# Side-chain changes in a nanobody against a DUF3795 protein

The target is a DUF3795 domain-containing protein from Chloroflexota.

Target sequence: MDYVLDGYCGVYCGACPILLATKTGKLEEDQQCYGCKSEKPTGFCETCGIKACAINKEFEFCIQCNKLMACDLMLKFRSDTQYPYGQCVMKNMELIKEIGLPAWLEMQSKRWRCEKCGEPHSWYHETCSQCGQTVKDYKAEL

Starting nanobody, numbered sequentially along the chain: QVQLVESGGGLVQAGGSLRLSCAASGSTPFIFFMGWYRQAPGKQRELVAAINLFGQIKYADSVKGRFTLSRDNAKNTVYLQMNSLKPEDTAVYYCNVFSGENYWGQGTQVTVSS

All structures and outcomes here are computed predictions, and none has been measured.

## Step 1: P29R

This CDR1 change is predicted to strengthen binding greatly. The binder's Pro29 has no stable partner, whereas arginine forms a salt bridge with target Glu126, despite the like charge of target Lys139 nearby. The rest of the loop engages differently too: Phe30 now packs against the target's Tyr83 and Tyr124, and the Ile31 backbone hydrogen-bonds to that same Tyr83.

A few contacts with target Cys16, Ile18 and Ala21 disappear. The new charge pair and the repositioned loop probably outweigh them. This design becomes the template, the running best on which further changes are made.

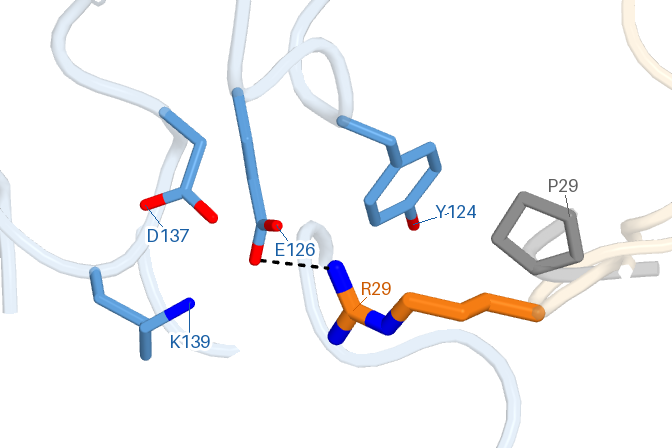
P29R near target Tyr124, Glu126 and Lys139, with the old binder overlaid on the new pose, the old side chain gray, the new one orange and target residues blue. In every panel, a dashed line is a polar contact in that particular model; only those that persist from model to model count as bonds in the text.

## Step 2: L53I and N96D

Predicted binding weakens sharply, so the template stays. Both replacements keep their partners: Ile53 in CDR2 still rests on target Tyr83, and Asp96 in CDR3 still hydrogen-bonds to target Gln31. However, binder Phe30 loses target Tyr83, and binder Phe54 loses target Trp123. Isoleucine's branching may disturb this aromatic patch, or the new negative charge may be unwelcome.

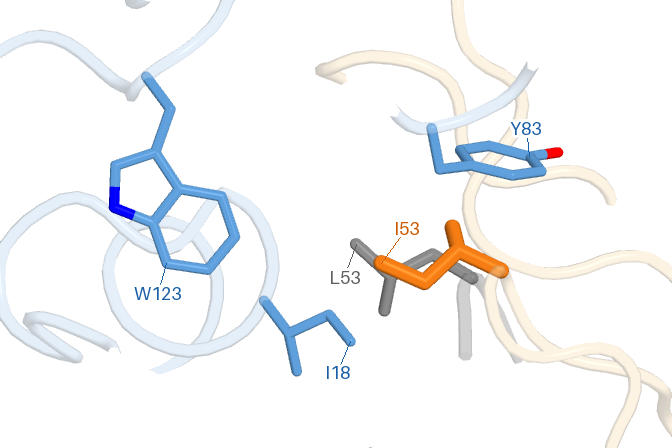
L53I beside target Ile18, Tyr83 and Trp123.

## Step 3: I51V and F98I

This pair is predicted to weaken binding greatly and is dropped. Binder position 51 only grazes target Phe44 with either side chain. In CDR3, Phe98 spans the target's Ile18, Ala21 and Leu27, while the smaller isoleucine misses Ala21. Poorer coverage of this hydrophobic surface is a plausible cause, though I51V may contribute.

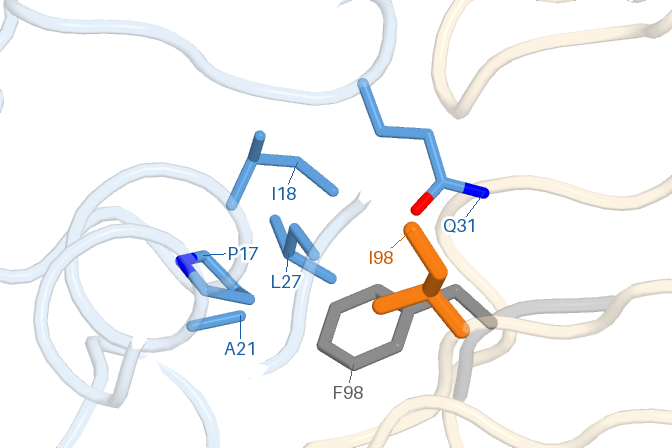
F98I facing target Ile18, Ala21 and Leu27.

## Step 4: F30Y and A50P

The prediction is weaker binding, and neither change is kept. Binder Tyr30 meets target Tyr83 and Tyr124 as phenylalanine does, and Pro50 inherits alanine's contact with target Phe44. Elsewhere, binder Lys58 gains a salt bridge to target Glu46, while binder Tyr37 stops packing on target Glu28. These contacts do not clearly explain the decline.

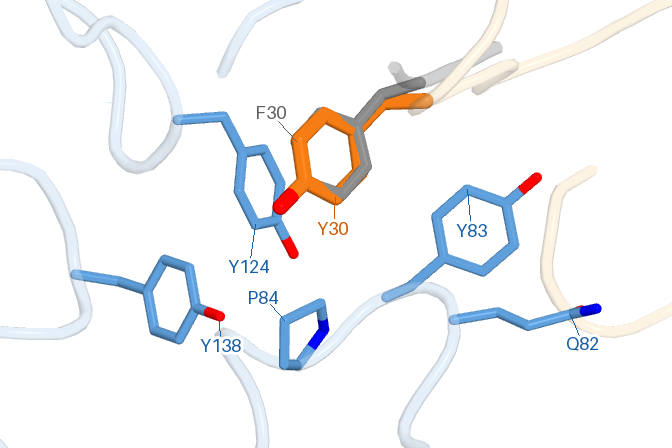
F30Y among target Tyr83, Pro84 and Tyr124.

## Step 5: F33Y and N52D

Together these are predicted to weaken binding substantially, leaving the template in place. The binder's Phe33 touches target Ile18, Gln31 and Phe44. Tyrosine loses Ile18, as does the neighboring binder Phe32. Binder Asp52 stays against target Phe44, but now places a charge beside a nonpolar ring. Added polarity at either site could be costly.

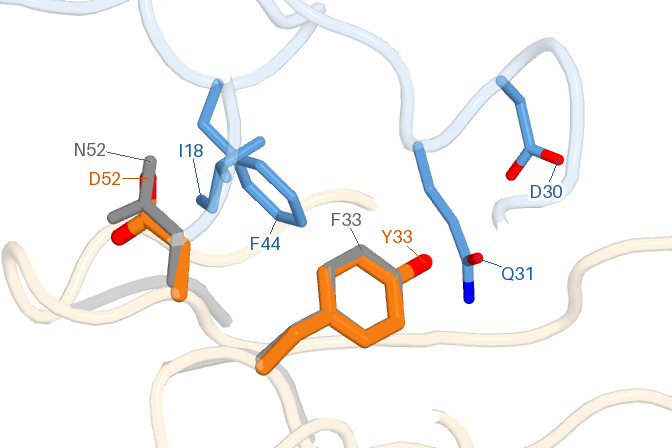
F33Y and N52D with target Ile18, Gln31 and Phe44.

## Step 6: R29K and I57N

A large weakening of binding is predicted, and the pair is discarded. Binder Lys29 preserves the salt bridge to target Glu126, so that bridge alone does not secure the result. Binder Ile57 barely reaches target Phe44 and Thr47, and asparagine brushes only Phe44. Binder Phe32 also slips off target Ile18. These modest differences leave the size of the drop unexplained.

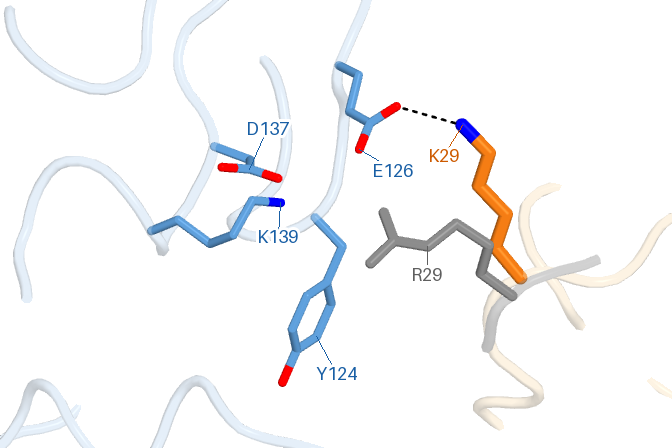
R29K near target Tyr124, Glu126 and Lys139.

## Step 7: F30L and F98V

The two changes are predicted to weaken binding markedly and are not retained. Binder Leu30 keeps target Tyr124 but gives up Tyr83. Binder Val98 reaches only target Leu27, leaving Ile18 and Ala21. Backbone hydrogen bonding to target Tyr83 also moves from CDR1 to CDR2. Shrinking both rings probably removes too much hydrophobic contact.

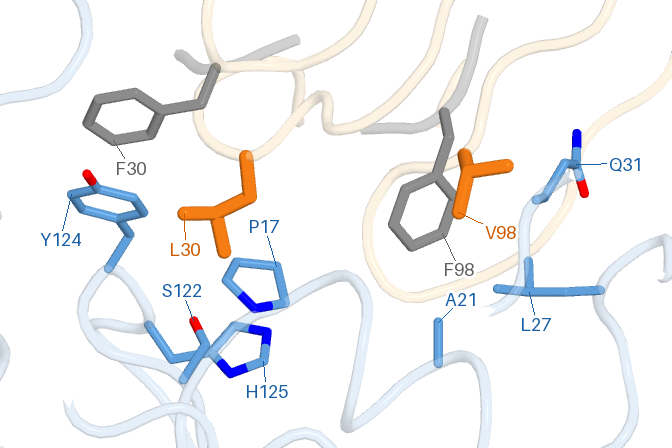
F98V and F30L with target Ala21, Leu27 and Tyr124.

## Step 8: F33Y and F54L

Binding is again predicted to weaken greatly, so the template stands. This time binder Tyr33 keeps phenylalanine's packing and adds hydrogen bonds to target Thr42 and the Gln31 backbone. Meanwhile, binder Phe54 touches both target Phe77 and Trp123, but leucine keeps only Phe77. Binder Phe30 loses target Tyr83 as well. The extra hydrogen bonds do not rescue the pair, perhaps because aromatic packing matters more.

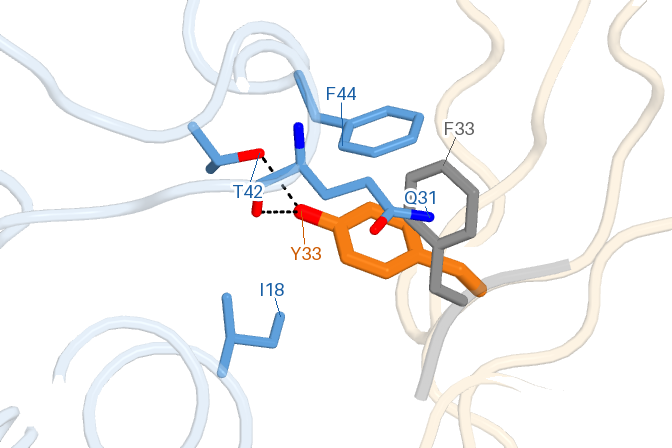
F33Y among target Ile18, Gln31, Thr42 and Phe44.

## Step 9: A50P and F54W

This combination is predicted to weaken binding and is set aside. Binder Trp54 trades the target's Phe77 and Trp123 for Phe44. Binder residues 33, 50, 52 and 56 all lose their packing on that Phe44, with Pro50 just brushing target Asp30. The larger ring may not fit phenylalanine's site, although proline could also distort CDR2.

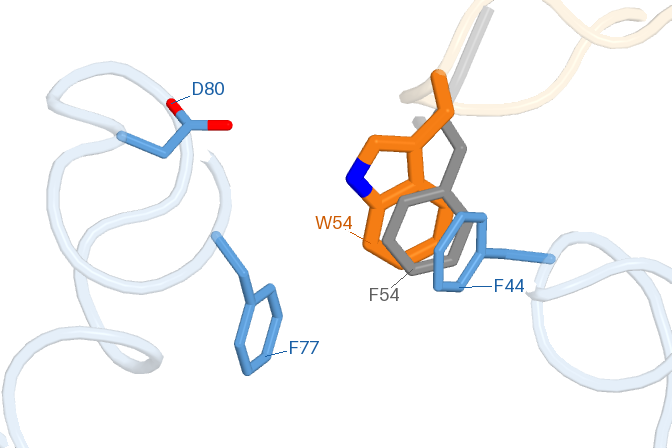
F54W near target Phe44, Phe77 and Asp80, with the old binder overlaid on the new pose.

## Step 10: I51W and F98I

The model predicts much weaker binding, and the template is unchanged. Binder Trp51 loses isoleucine's faint touch on target Phe44 and finds no stable partner, so its bulk adds nothing to the interface. Binder Ile98 again misses target Ala21, and framework Tyr37 loses contacts with target Glu28 and Gln31. Either change could be responsible.

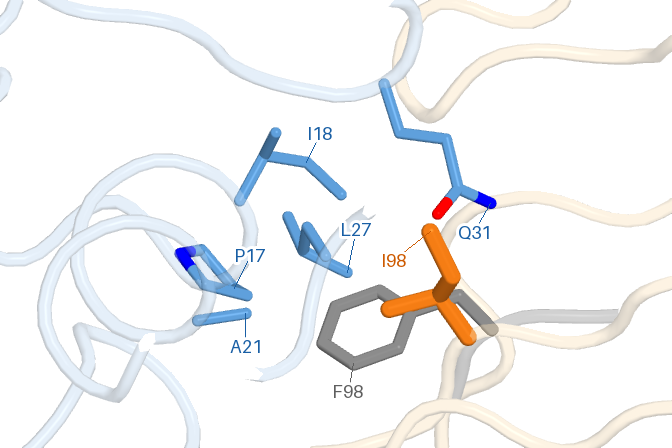
F98I beside target Ile18, Ala21, Leu27 and Gln31.

## Step 11: F33Y and L53N

These are predicted to weaken binding severely and are left behind. Binder Tyr33 retains its packing and hydrogen-bonds to target Gln31. Binder Asn53 exchanges leucine's contact with target Tyr83 for a hydrogen bond to the target's Gln82 backbone. Binder Phe30, Phe32 and Phe54 lose target Tyr83, Ile18 and Trp123, respectively. Polar contacts seem a poor substitute for this packing.

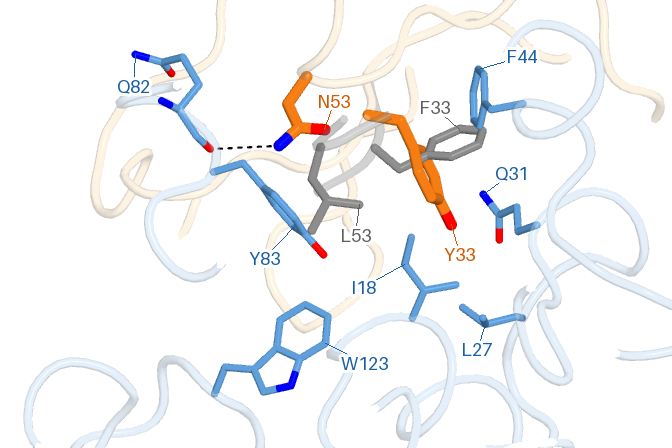
F33Y and L53N with target Ile18, Gln31, Gln82 and Tyr83.

## Step 12: Q56N and N102Q

The pair is predicted to strengthen binding and becomes the new template. In CDR2, the shorter Asn56 keeps glutamine's contact with target Phe44 and adds Cys48. In CDR3, the longer Gln102 keeps asparagine's hydrogen bond to target Gln31 and also reaches the target's Lys26 backbone. Both preserve the amide while adjusting its reach, and either may supply the gain.

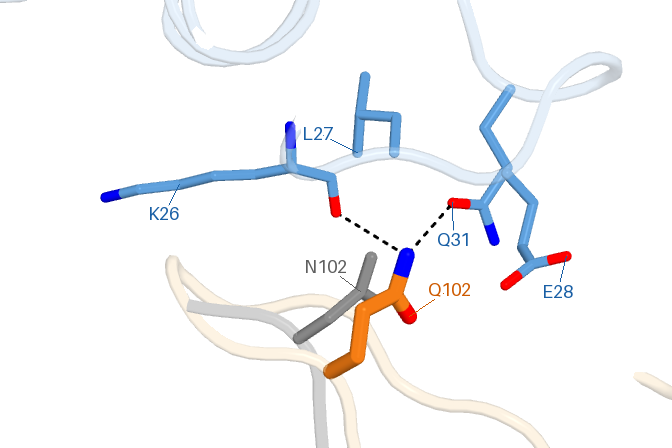
N102Q near target Lys26, Leu27 and Gln31.

## Step 13: F32Y and F33I

Stronger binding is predicted, and both changes join the template. Binder Tyr32 keeps target Pro17 and Tyr124 but releases Ile18. Binder Ile33 keeps target Ile18 and Gln31, giving up phenylalanine's contacts with Leu27 and Phe44.

Elsewhere in the binder, Phe98 leaves target Ile18 while Leu53 picks it up, and Lys58 hydrogen-bonds to the backbone of target Asp30. The changed residues themselves touch less of the target, so the benefit may come from letting their neighbors settle better.

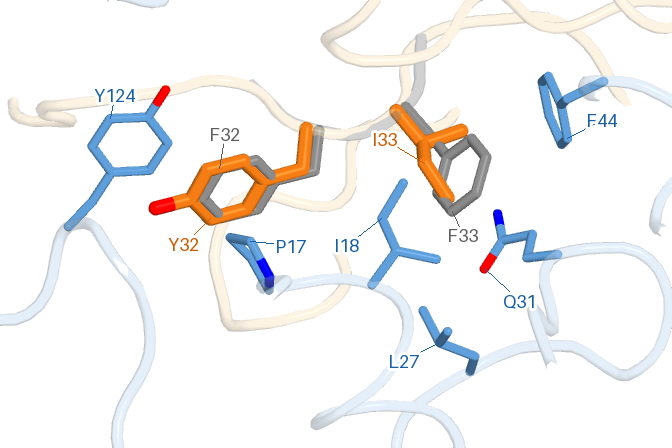
F33I and F32Y with target Pro17, Ile18, Gln31 and Tyr124.

## Step 14: A50I and F54E

This pair is predicted to weaken binding and is not adopted. Binder Ile50 packs on target Phe44 just as alanine does. Binder Glu54 leaves the target's Phe77 and Trp123 for Tyr83, while binder Phe30 and Ile31 lose their hold on that tyrosine. A carboxylate is probably a poor match for this aromatic site, though the extra bulk at 50 may also matter.

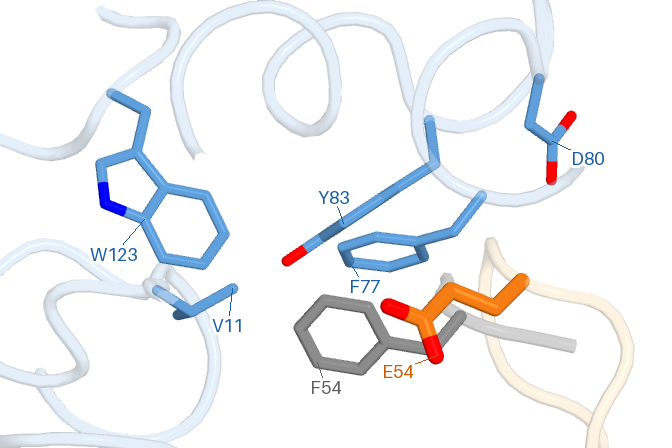
F54E near target Phe77, Tyr83 and Trp123.

## Step 15: Q102M

Predicted binding is essentially unchanged, so the template keeps Gln102. Methionine gives up the hydrogen bonds to target Gln31 and the Lys26 backbone, and packs against target Leu27 instead. Nonpolar contact apparently compensates, which suggests those hydrogen bonds are replaceable.

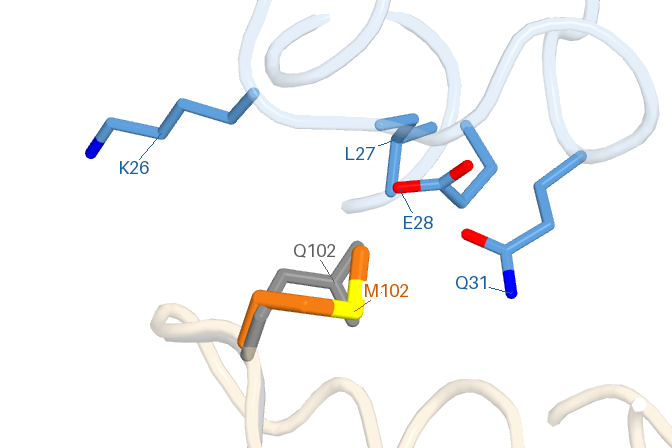
Q102M beside target Lys26, Leu27 and Gln31.

## Step 16: I51L and F98I

The changes are predicted to weaken binding greatly and are dropped. Binder Leu51, like isoleucine, hardly touches target Phe44. Binder Ile98 keeps target Leu27 but swaps Ala21 for Gln31, and binder Lys58 loses its hydrogen bond to target Asp30. Every smaller residue tried at 98 misses Ala21, which points to the ring's reach, although each came with a second change.

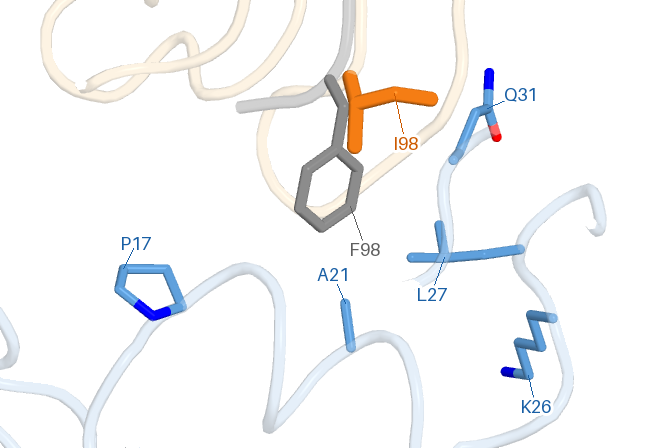
F98I facing target Ala21, Leu27 and Gln31.

## Step 17: F30M

This change is predicted to leave binding about the same, and the template keeps Phe30. Methionine holds target Tyr83 and Tyr124 but not Pro84, and binder Tyr32 loses target Tyr124. A flexible nonpolar chain can apparently stand in for the ring here.

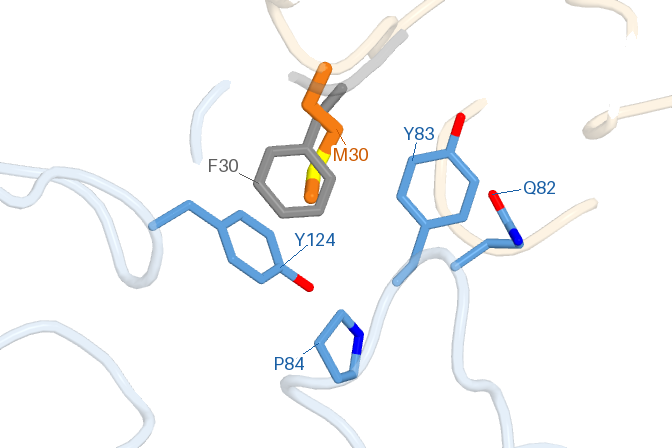
F30M among target Tyr83, Pro84 and Tyr124.

## The best design and what the target wants

The best design comes from step 13 and carries P29R, F32Y, F33I, Q56N and N102Q. It is predicted to bind far more strongly than the starting nanobody, with a confidently modelled interface.

Final sequence: QVQLVESGGGLVQAGGSLRLSCAASGSTRFIYIMGWYRQAPGKQRELVAAINLFGNIKYADSVKGRFTLSRDNAKNTVYLQMNSLKPEDTAVYYCNVFSGEQYWGQGTQVTVSS

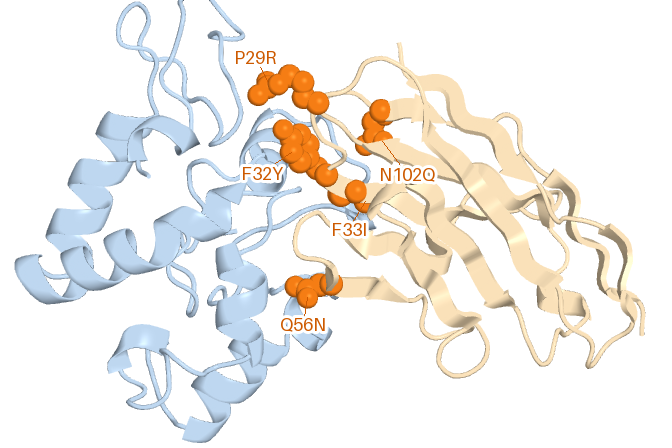
The final complex, with the target pale blue, the binder pale orange and the side chains that differ from the start as orange spheres.

In CDR1, the predictions favor arginine at 29, facing target Glu126, the only gain traced to a single change. Position 30 suits phenylalanine or methionine, both of which span target Tyr83 and Tyr124. Tyr32 and Ile33 are favored as a pair, covering target Pro17 and Ile18.

In CDR2 and CDR3, they favor keeping the hydrophobic contacts: binder Leu53 on target Pro17, Ile18 and Tyr83, binder Phe54 on target Phe77 and Trp123, and binder Phe98 on target Ala21 and Leu27. The binder's Ala50, Asn52, Asn56 and Lys58 surround target Phe44. At the polar edge, binder Tyr37 and Asn96 hydrogen-bond to target Gln31, and binder Glu101 pairs with target Lys26. Position 102 accepts either glutamine or methionine.

The predictions disfavor designs with a smaller residue at 98, a replacement for Leu53 or Phe54, tyrosine at 33, proline at 50, or a new acid at 52 or 96. All of these were tried in pairs, so individual blame is uncertain. Avoid giving up hydrophobic packing merely to add a hydrogen bond.